# Mutating a minibinder against a ribonuclease P protein

The target is the ribonuclease P protein component from unclassified Betaproteobacteria.

Target sequence: MLGPPRLGILISRKHAARASERNSIKRCIREAFRLEQEGLGALDVLVRPAYGCKPGAAMIVRLRRLFAKLAR

Starting binder: SSEDDDYDYDSDAVDILKRFLKSVKKELKTSSLSSSKKKAITSLAKPLEKALKKGDLEGAMDYAYIIQAILYGSADPELKIVIIRQQ

Backbone model:
């Protein structure tokens, strides 16, 4: 049987040297995934954010758009 | 601050990449892909598997993204997203 969508996040010190900053980026990805997951269906999704990306509302909006495209 | 939330996410990334590699190997055996696509994908699957064994998840992700582009077309050039449909 197909299960719910799953999320993996790939982040390293190259993305952000401080663990707190990496955690903030992960939270943005998780939030965007949580908001869109009902539309994703039975997908496993692995995200690697761009180097130099900044956590925040703009990142969440962009990720939600990308996840919504996957839902087709 | 809630800095403790991220400790389990690397294990999910490893699991997803391992499942992706398994799916690719299955696709190579059962699909009518062109010979050139099969050769290109095989040449990428080998370093993907080696990267996973070494814990080089960024390298593994790079190879997986290219294989996905060959199989299904590019998803998004600004974020690397690897997708596996559950079956």
């Amino acid at each position: 049987m197909l299960g719910p969508p799953r999320l993996g996040i790939l982040i390293s010190r190259k993305h952000a040297a401080r663990a707190s900053e990496r955690n903030s980026i992960k939270r943005c990805i998780r939030e965007a995934f949580r908001l869109e997951q009902e539309g994703l269906g039975a997908l496993d999704v692995l995200v690697r954010p761009a180097y130099g990306c900044k956590p925040g509302a703009a990142m969440i909006v962009r990720l939600r758009r990308l996840f919504a495209k996957l839902a087709r | 601050s809630s800095e403790d939330d991220d400790y389990d996410y690397d294990s999910d990334a490893v699991d997803i990449l391992k499942r992706f590699l398994k799916s690719v190997k299955k696709e190579l055996k059962t699909s009518s892909l062109s010979s050139s696509k099969k050769k290109a994908i095989t040449s990428l699957a080998k370093p993907l598997e080696k990267a996973l064994k070494k814990g080089d998840l960024e390298g593994a992700m790079d190879y997986a993204y290219i294989i996905q582009a060959i199989l299904y077309g590019s998803a998004d050039p600004e974020l690397k997203i690897v997708i596996i449909r559950q079956q």

Nothing here is measured: all structures and effects on binding are computed predictions.

## Trial 1: L17M, M61I and R85K

Q: In the binder's helices, L17 rests on target L46, and M61 on target L10, L46 and R48. In its second strand, R85 meets target L43. With L17M, M61I and R85K, is binding stronger or weaker?

A: Neither; it is predicted to be about equal. Each replacement keeps the same partners, suggesting that these sites tolerate similar side chains. The start remains the working design.

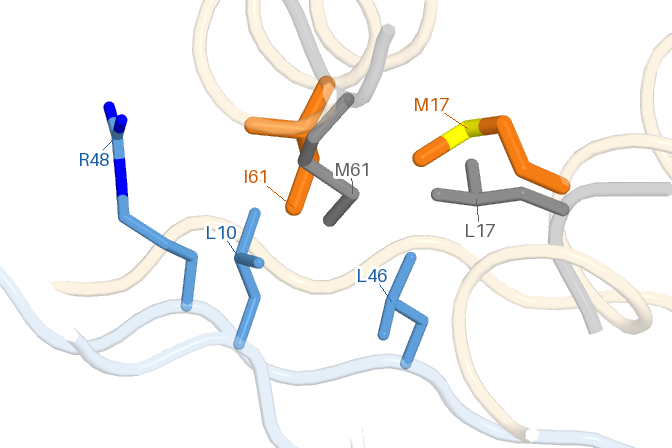
M61I and L17M beside target L10, L46 and R48, with old side chains gray, new ones orange and target residues blue. Throughout, dashed lines are the polar contacts of just the one model drawn; the text counts only contacts that most of the models share.

## Trial 2: R19M and E78K

Q: Binder R19, in the first helix, forms a salt bridge with target D44, as binder loop residue E78 does with target R62. Do R19M and E78K improve binding?

A: No, the prediction is roughly neutral. Both bridges go, and K78 brings positive charge near target R62. New contacts may compensate, including a backbone hydrogen bond between K78 and target A50. Neither mutation is kept.

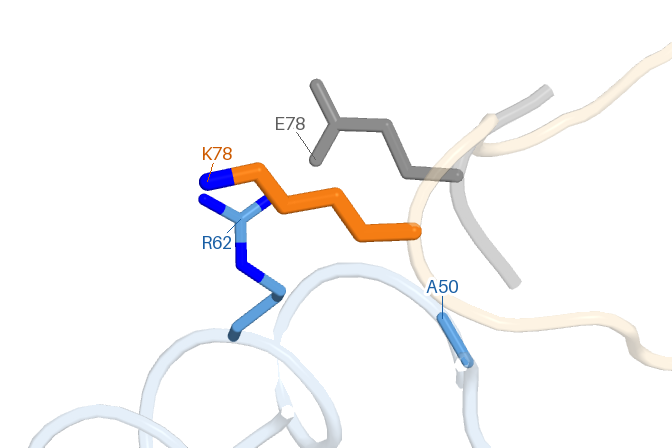
E78K with target A50 and R62.

## Trial 3: I84V

Q: I84, in the binder's second strand, pairs backbone to backbone with target D44. Suppose we swap in I84V. Is that an upgrade?

A: Yes, a predicted upgrade, and it joins the working design. The backbone bond persists and binder L79 gains contact with target R62, but the contacts do not clearly explain why the smaller side chain helps.

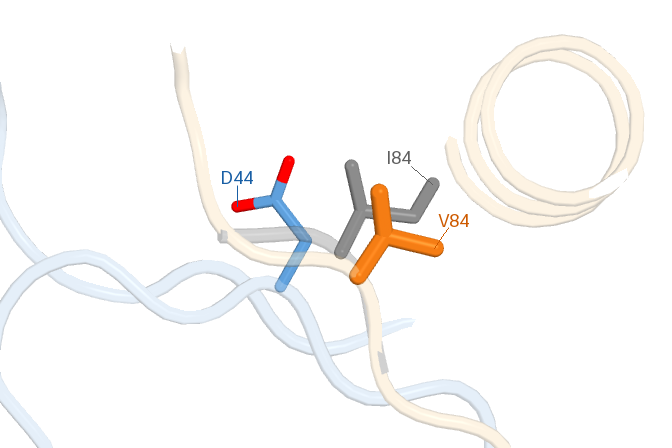
I84V with target D44.

## Trial 4: D8E and S36K

Q: D8, in the binder's first strand, shares a backbone hydrogen bond with target I11. S36, in its second helix, has no lasting target contact. Does the variant with D8E and S36K retain less affinity than the working design?

A: No, its computed affinity is about the same. The longer E8 touches target I11 and forms salt bridges with target R22 and K26, to no evident benefit, while K36 finds no partner. Both are set aside.

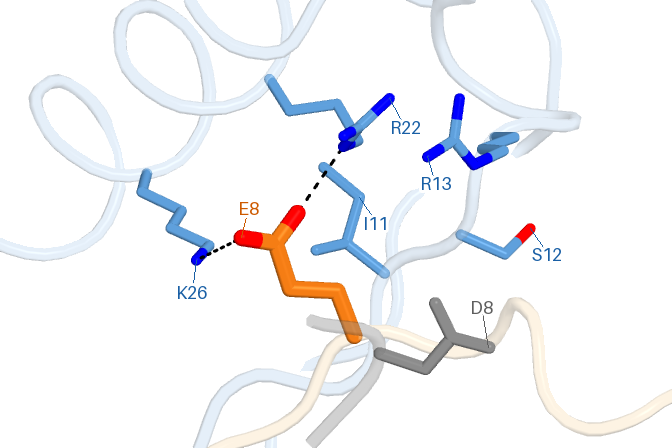
D8E with target I11, S12, R13, R22 and K26.

## Trial 5: D5E

Q: Binder loop residue D5 only grazes target R13. Would D5E make a stronger or a weaker candidate?

A: Neither; the modelled variant seems equivalent and is not kept. E5 holds no stable contact, so the extra length probably has little to act on.

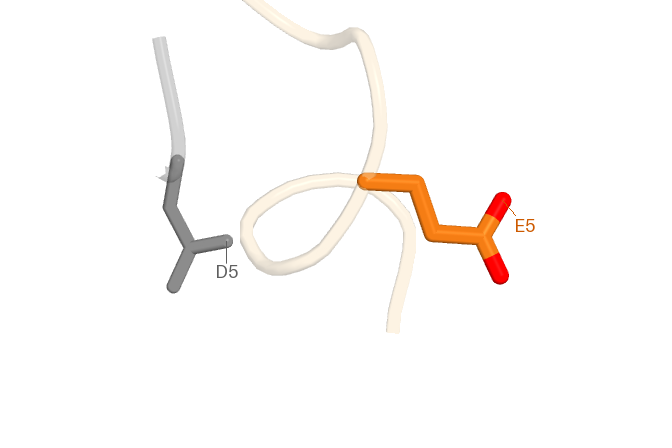
D5E, with the old binder overlaid on the new pose and no target residue near enough to draw.

## Trial 6: D62Y and K80V

Q: D62, in the binder's third helix, forms a salt bridge with target R48. Binder strand residue K80 lies against that arginine, despite their like charges, and bonds to its backbone. How do D62Y and K80V affect affinity?

A: There is no discernible predicted effect, and neither is kept. Y62 loses the bridge, while V80 keeps the packing and backbone bond without the repulsion. These changes may cancel, helped by a new bridge from binder E58 to target R48.

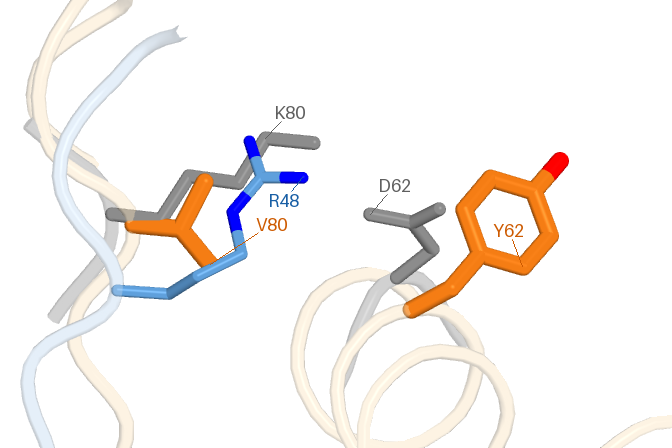
K80V and D62Y with target R48.

## Trial 7: L57A

Q: L57, in the binder's third helix, leans on target L10. Which word fits binding after L57A: stronger or weaker?

A: Neither; the prediction is about level, so L57 stays. A57 scarcely reaches target L10, but binder A13 now settles against that leucine, perhaps covering the loss.

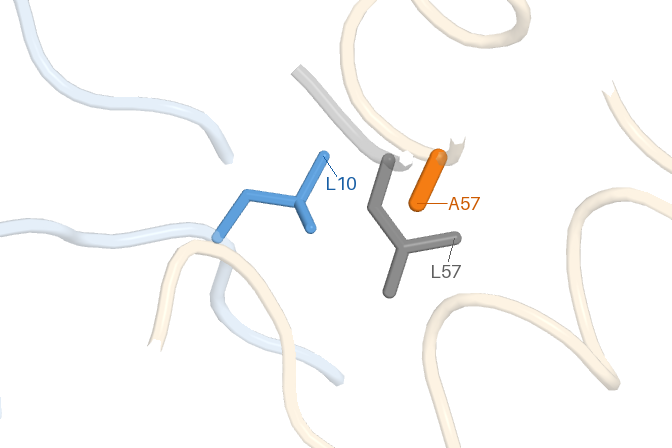
L57A with target L10.

## Trial 8: D62T and L79I

Q: Binder D62 pairs with target R48, while L79, in the binder's second strand, sits against target P49, R62, L63 and L66. Do D62T and L79I improve binding?

A: Yes, binding is predicted to improve, and both are kept. T62 gives up the bridge to target R48, which binder E58 takes over, and binder E78 gains a backbone hydrogen bond to that arginine. I79 trades target P49 for A50. Isoleucine's preference for strands may help, though neither mutation is tested alone.

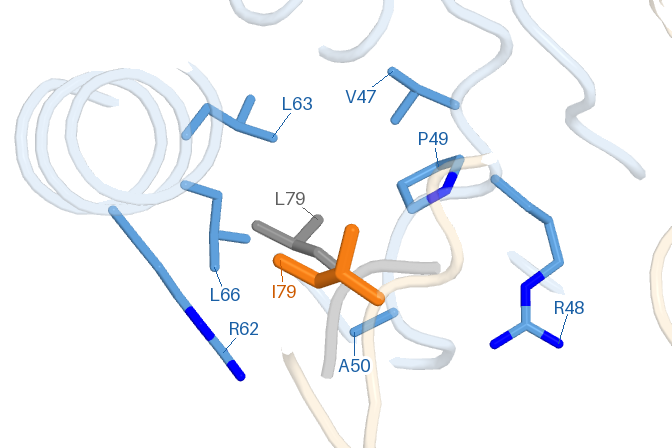
L79I with target V47, R48, P49, A50, R62, L63 and L66.

## Trial 9: R19N

Q: Binder R19 still forms its salt bridge with target D44. Would swapping in R19N be an upgrade?

A: No, the prediction is more of a wash, and R19 stays. N19 loses the bridge and merely brushes target R6. Together with trial 2, this suggests that the bridge is dispensable.

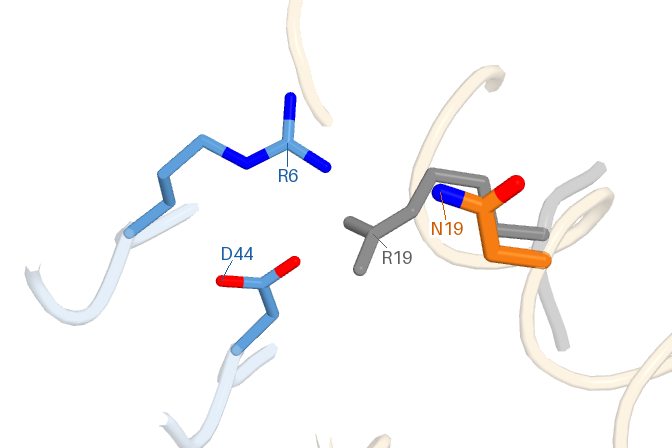
R19N with target R6 and D44.

## Trial 10: D6E and V84D

Q: Binder loop residue D6 rests on target R13, and binder V84 bonds to the backbone of target D44. Does the variant with D6E and V84D retain less affinity?

A: Yes, it is predicted to retain less, so both are dropped. E6 hardly meets target R13, and binder E78 loses its bond to target R48. D84 keeps its backbone bond, but aspartate suits strands poorly and may be unwelcome near target D44. Either mutation could be responsible.

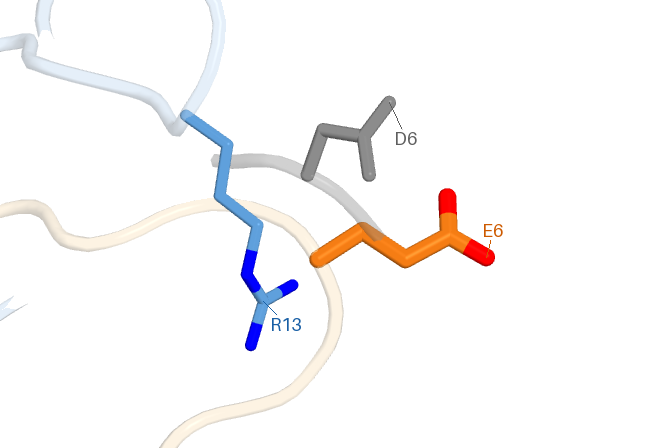
D6E with target R13.

## Trial 11: D12N and E58N

Q: D12, in the binder's first helix, skims target R6, L7 and G8. E58, in its third, forms a salt bridge with target R48 and a hydrogen bond with target Y51. Would D12N and E58N make a stronger or a weaker candidate?

A: Stronger, by the prediction, and both enter the working design. N12 lies against target L7 and bonds to its backbone. N58 makes a backbone hydrogen bond to target R48, and binder T62 now bonds to that arginine too. Well-placed neutral groups may outweigh a salt bridge here, although the credit cannot be divided.

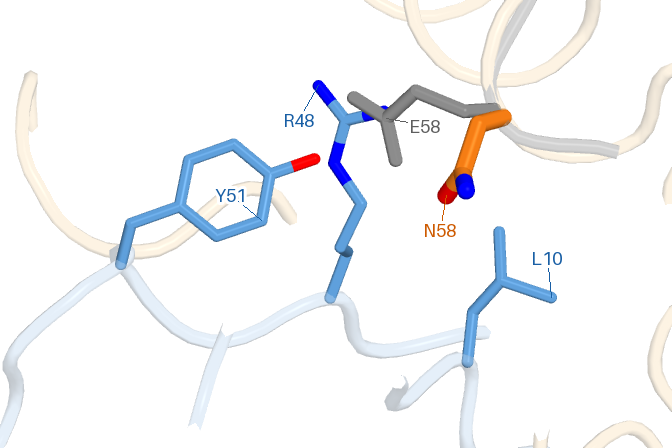
E58N with target L10, R48 and Y51.

## Trial 12: E3L and L17N

Q: Binder loop residue E3 has no regular partner on the target, while binder L17 covers target L46. What do E3L and L17N do to affinity?

A: Predicted affinity decreases, and neither is kept. L3 stays unengaged, N17 nearly loses target L46, and binder I81 parts from target F67. The likelier cause is putting a short polar side chain into a hydrophobic contact.

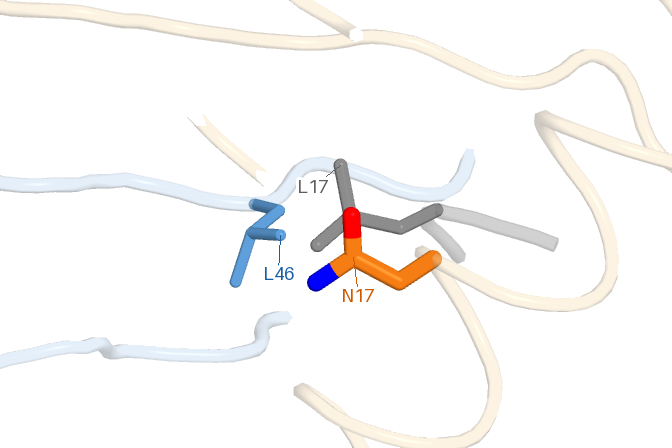
L17N with target L46.

## Trial 13: L17F and T62N

Q: Binder L17 contacts target L46, and binder T62 hydrogen-bonds to target R48. Pick the word for binding with L17F and T62N: stronger or weaker?

A: Weaker, as modelled, so both are discarded. N62 keeps the hydrogen bond and F17 reaches target L10 as well as L46, but binder N12 no longer rests on target L7. The rigid ring may displace the first helix where the flexible methionine of trial 1 does not, though T62N could contribute.

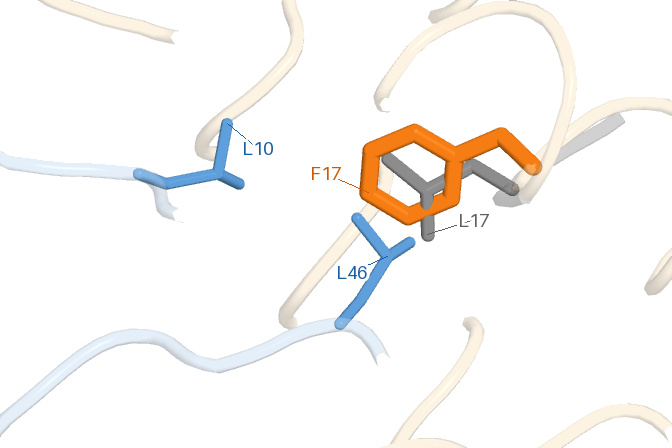
L17F with target L10 and L46.

## Trial 14: A13H and D15Y

Q: In the binder's first helix, A13 sits against target L46 and D15 forms a salt bridge with target R6. Do A13H and D15Y improve binding?

A: No, they make predicted binding far worse and are dropped. H13 contacts target G8, I9, L10 and L46, yet binder Y9 and L57 lose target L10, and binder N12 loses its packing against target L7. Y15 forfeits the bridge. Histidine plausibly crowds out its neighbors, and the lost charge pair may add to the damage.

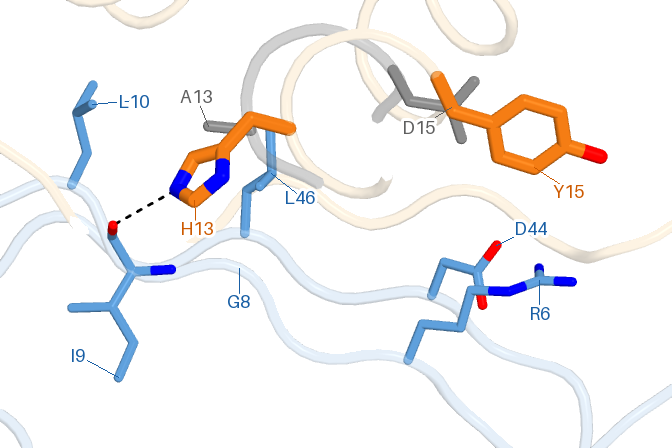
A13H and D15Y with target R6, G8, I9, L10, D44 and L46.

## Trial 15: E3L and Q86I

Q: Binder E3 makes no sustained contact. Q86, in the binder's tail, hydrogen-bonds to target D44 and to the backbone of target G3, P4 and A42. Suppose we introduce E3L and Q86I. Is that an upgrade?

A: No, a predicted downgrade, and neither is kept. L3 again finds no partner. I86 touches target A42, L43 and D44 and keeps the backbone bond to A42, but its side chain cannot make glutamine's hydrogen bonds, which probably explains the loss.

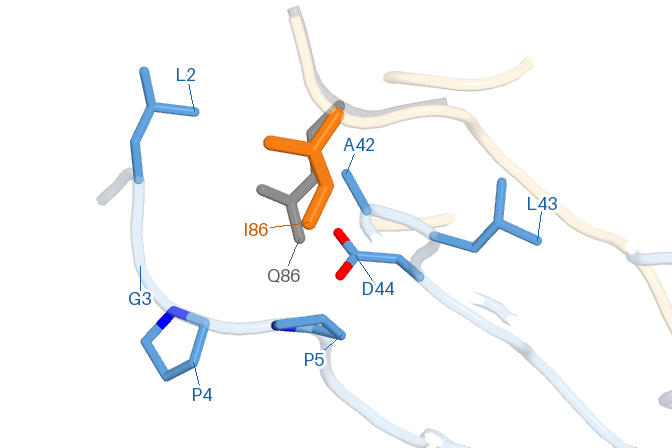
Q86I with target L2, G3, P4, P5, A42, L43 and D44.

## Trial 16: D15A, N58E and V84T

Q: Binder D15 pairs with target R6, while binder N58 and V84 make backbone bonds to target R48 and D44, respectively. Does the variant with D15A, N58E and V84T retain less affinity?

A: Yes, its computed affinity is lower, and the working design stands. A15 loses the salt bridge, E58 restores its earlier links to target R48 and Y51, and T84 keeps the backbone bond. The lost bridge is a suspect, as in trial 14, but so are reversing E58N and making position 84 polar.

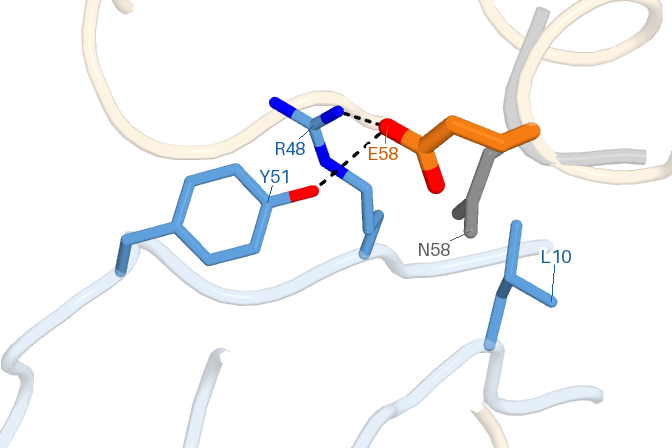
N58E with target L10, R48 and Y51.

## Trial 17: D5G, D8E and D10N

Q: Binder D5 has no stable contact. Binder D8 pairs with the backbone of target I11 and bridges to target K26, and binder loop residue D10 grazes target L7, G8 and I9. Would D5G, D8E and D10N make a stronger or a weaker candidate?

A: Stronger, the prediction suggests, and all are kept. G5 makes a backbone bond to target R13, E8 bridges to target R22 and K26, and N10 bonds to the backbone of target L7 and I9. Since D8E brings no gain in trial 4, the benefit may come from glycine's flexibility, asparagine's ability to donate hydrogen bonds, or the combination.

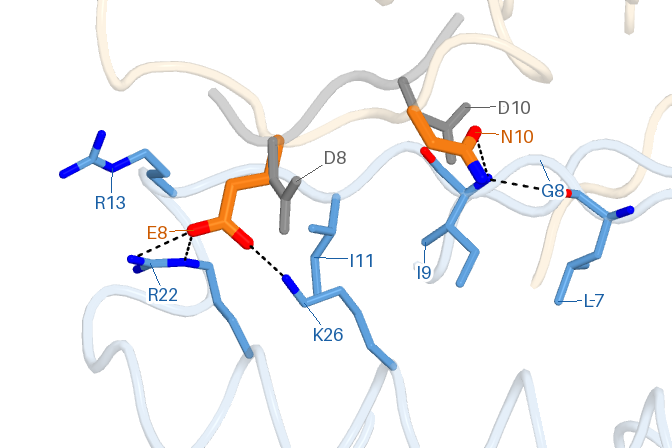
D8E and D10N with target L7, G8, I9, I11, R13, R22 and K26.

## The resulting design

The best design comes from trial 17 and is predicted to bind far better than the start. It carries D5G, D8E, D10N, D12N, E58N, D62T, L79I and I84V.

Final sequence: SSEDGDYEYNSNAVDILKRFLKSVKKELKTSSLSSSKKKAITSLAKPLEKALKKGDLNGAMTYAYIIQAILYGSADPEIKIVIVRQQ

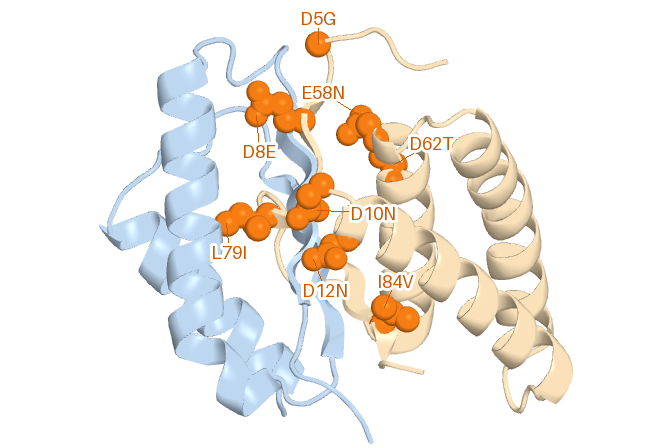
The final complex, with the target pale blue, the binder pale orange and side chains that differ from the start as orange spheres.

## What this target wants

The predictions favor a binder that pairs with the target's strands: binder positions 80, 82 and 84 bond to the backbone of target R48, L46 and D44, and binder position 8 to target I11. Hydrophobic binder residues I79, I81 and I83 cover the target helix bearing L63, L66, F67 and L70, while binder M61 lies over target L10 and L46. At binder position 84, valine is preferred to isoleucine, the only gain traced to a single mutation.

The other preferences are inferred from combined mutations. On the binder, they are a small residue at 13 and leucine or methionine at 17, both facing target L46; asparagines at 10 and 12 and glutamine at 86 to bond with the target's backbone; neutral polar residues at 58 and 62 beside target R48; and an acid at 15 for target R6. The predictions discourage bulk at binder position 13, a polar or aromatic residue at 17, a polar one at 84, and removing binder D15 or Q86.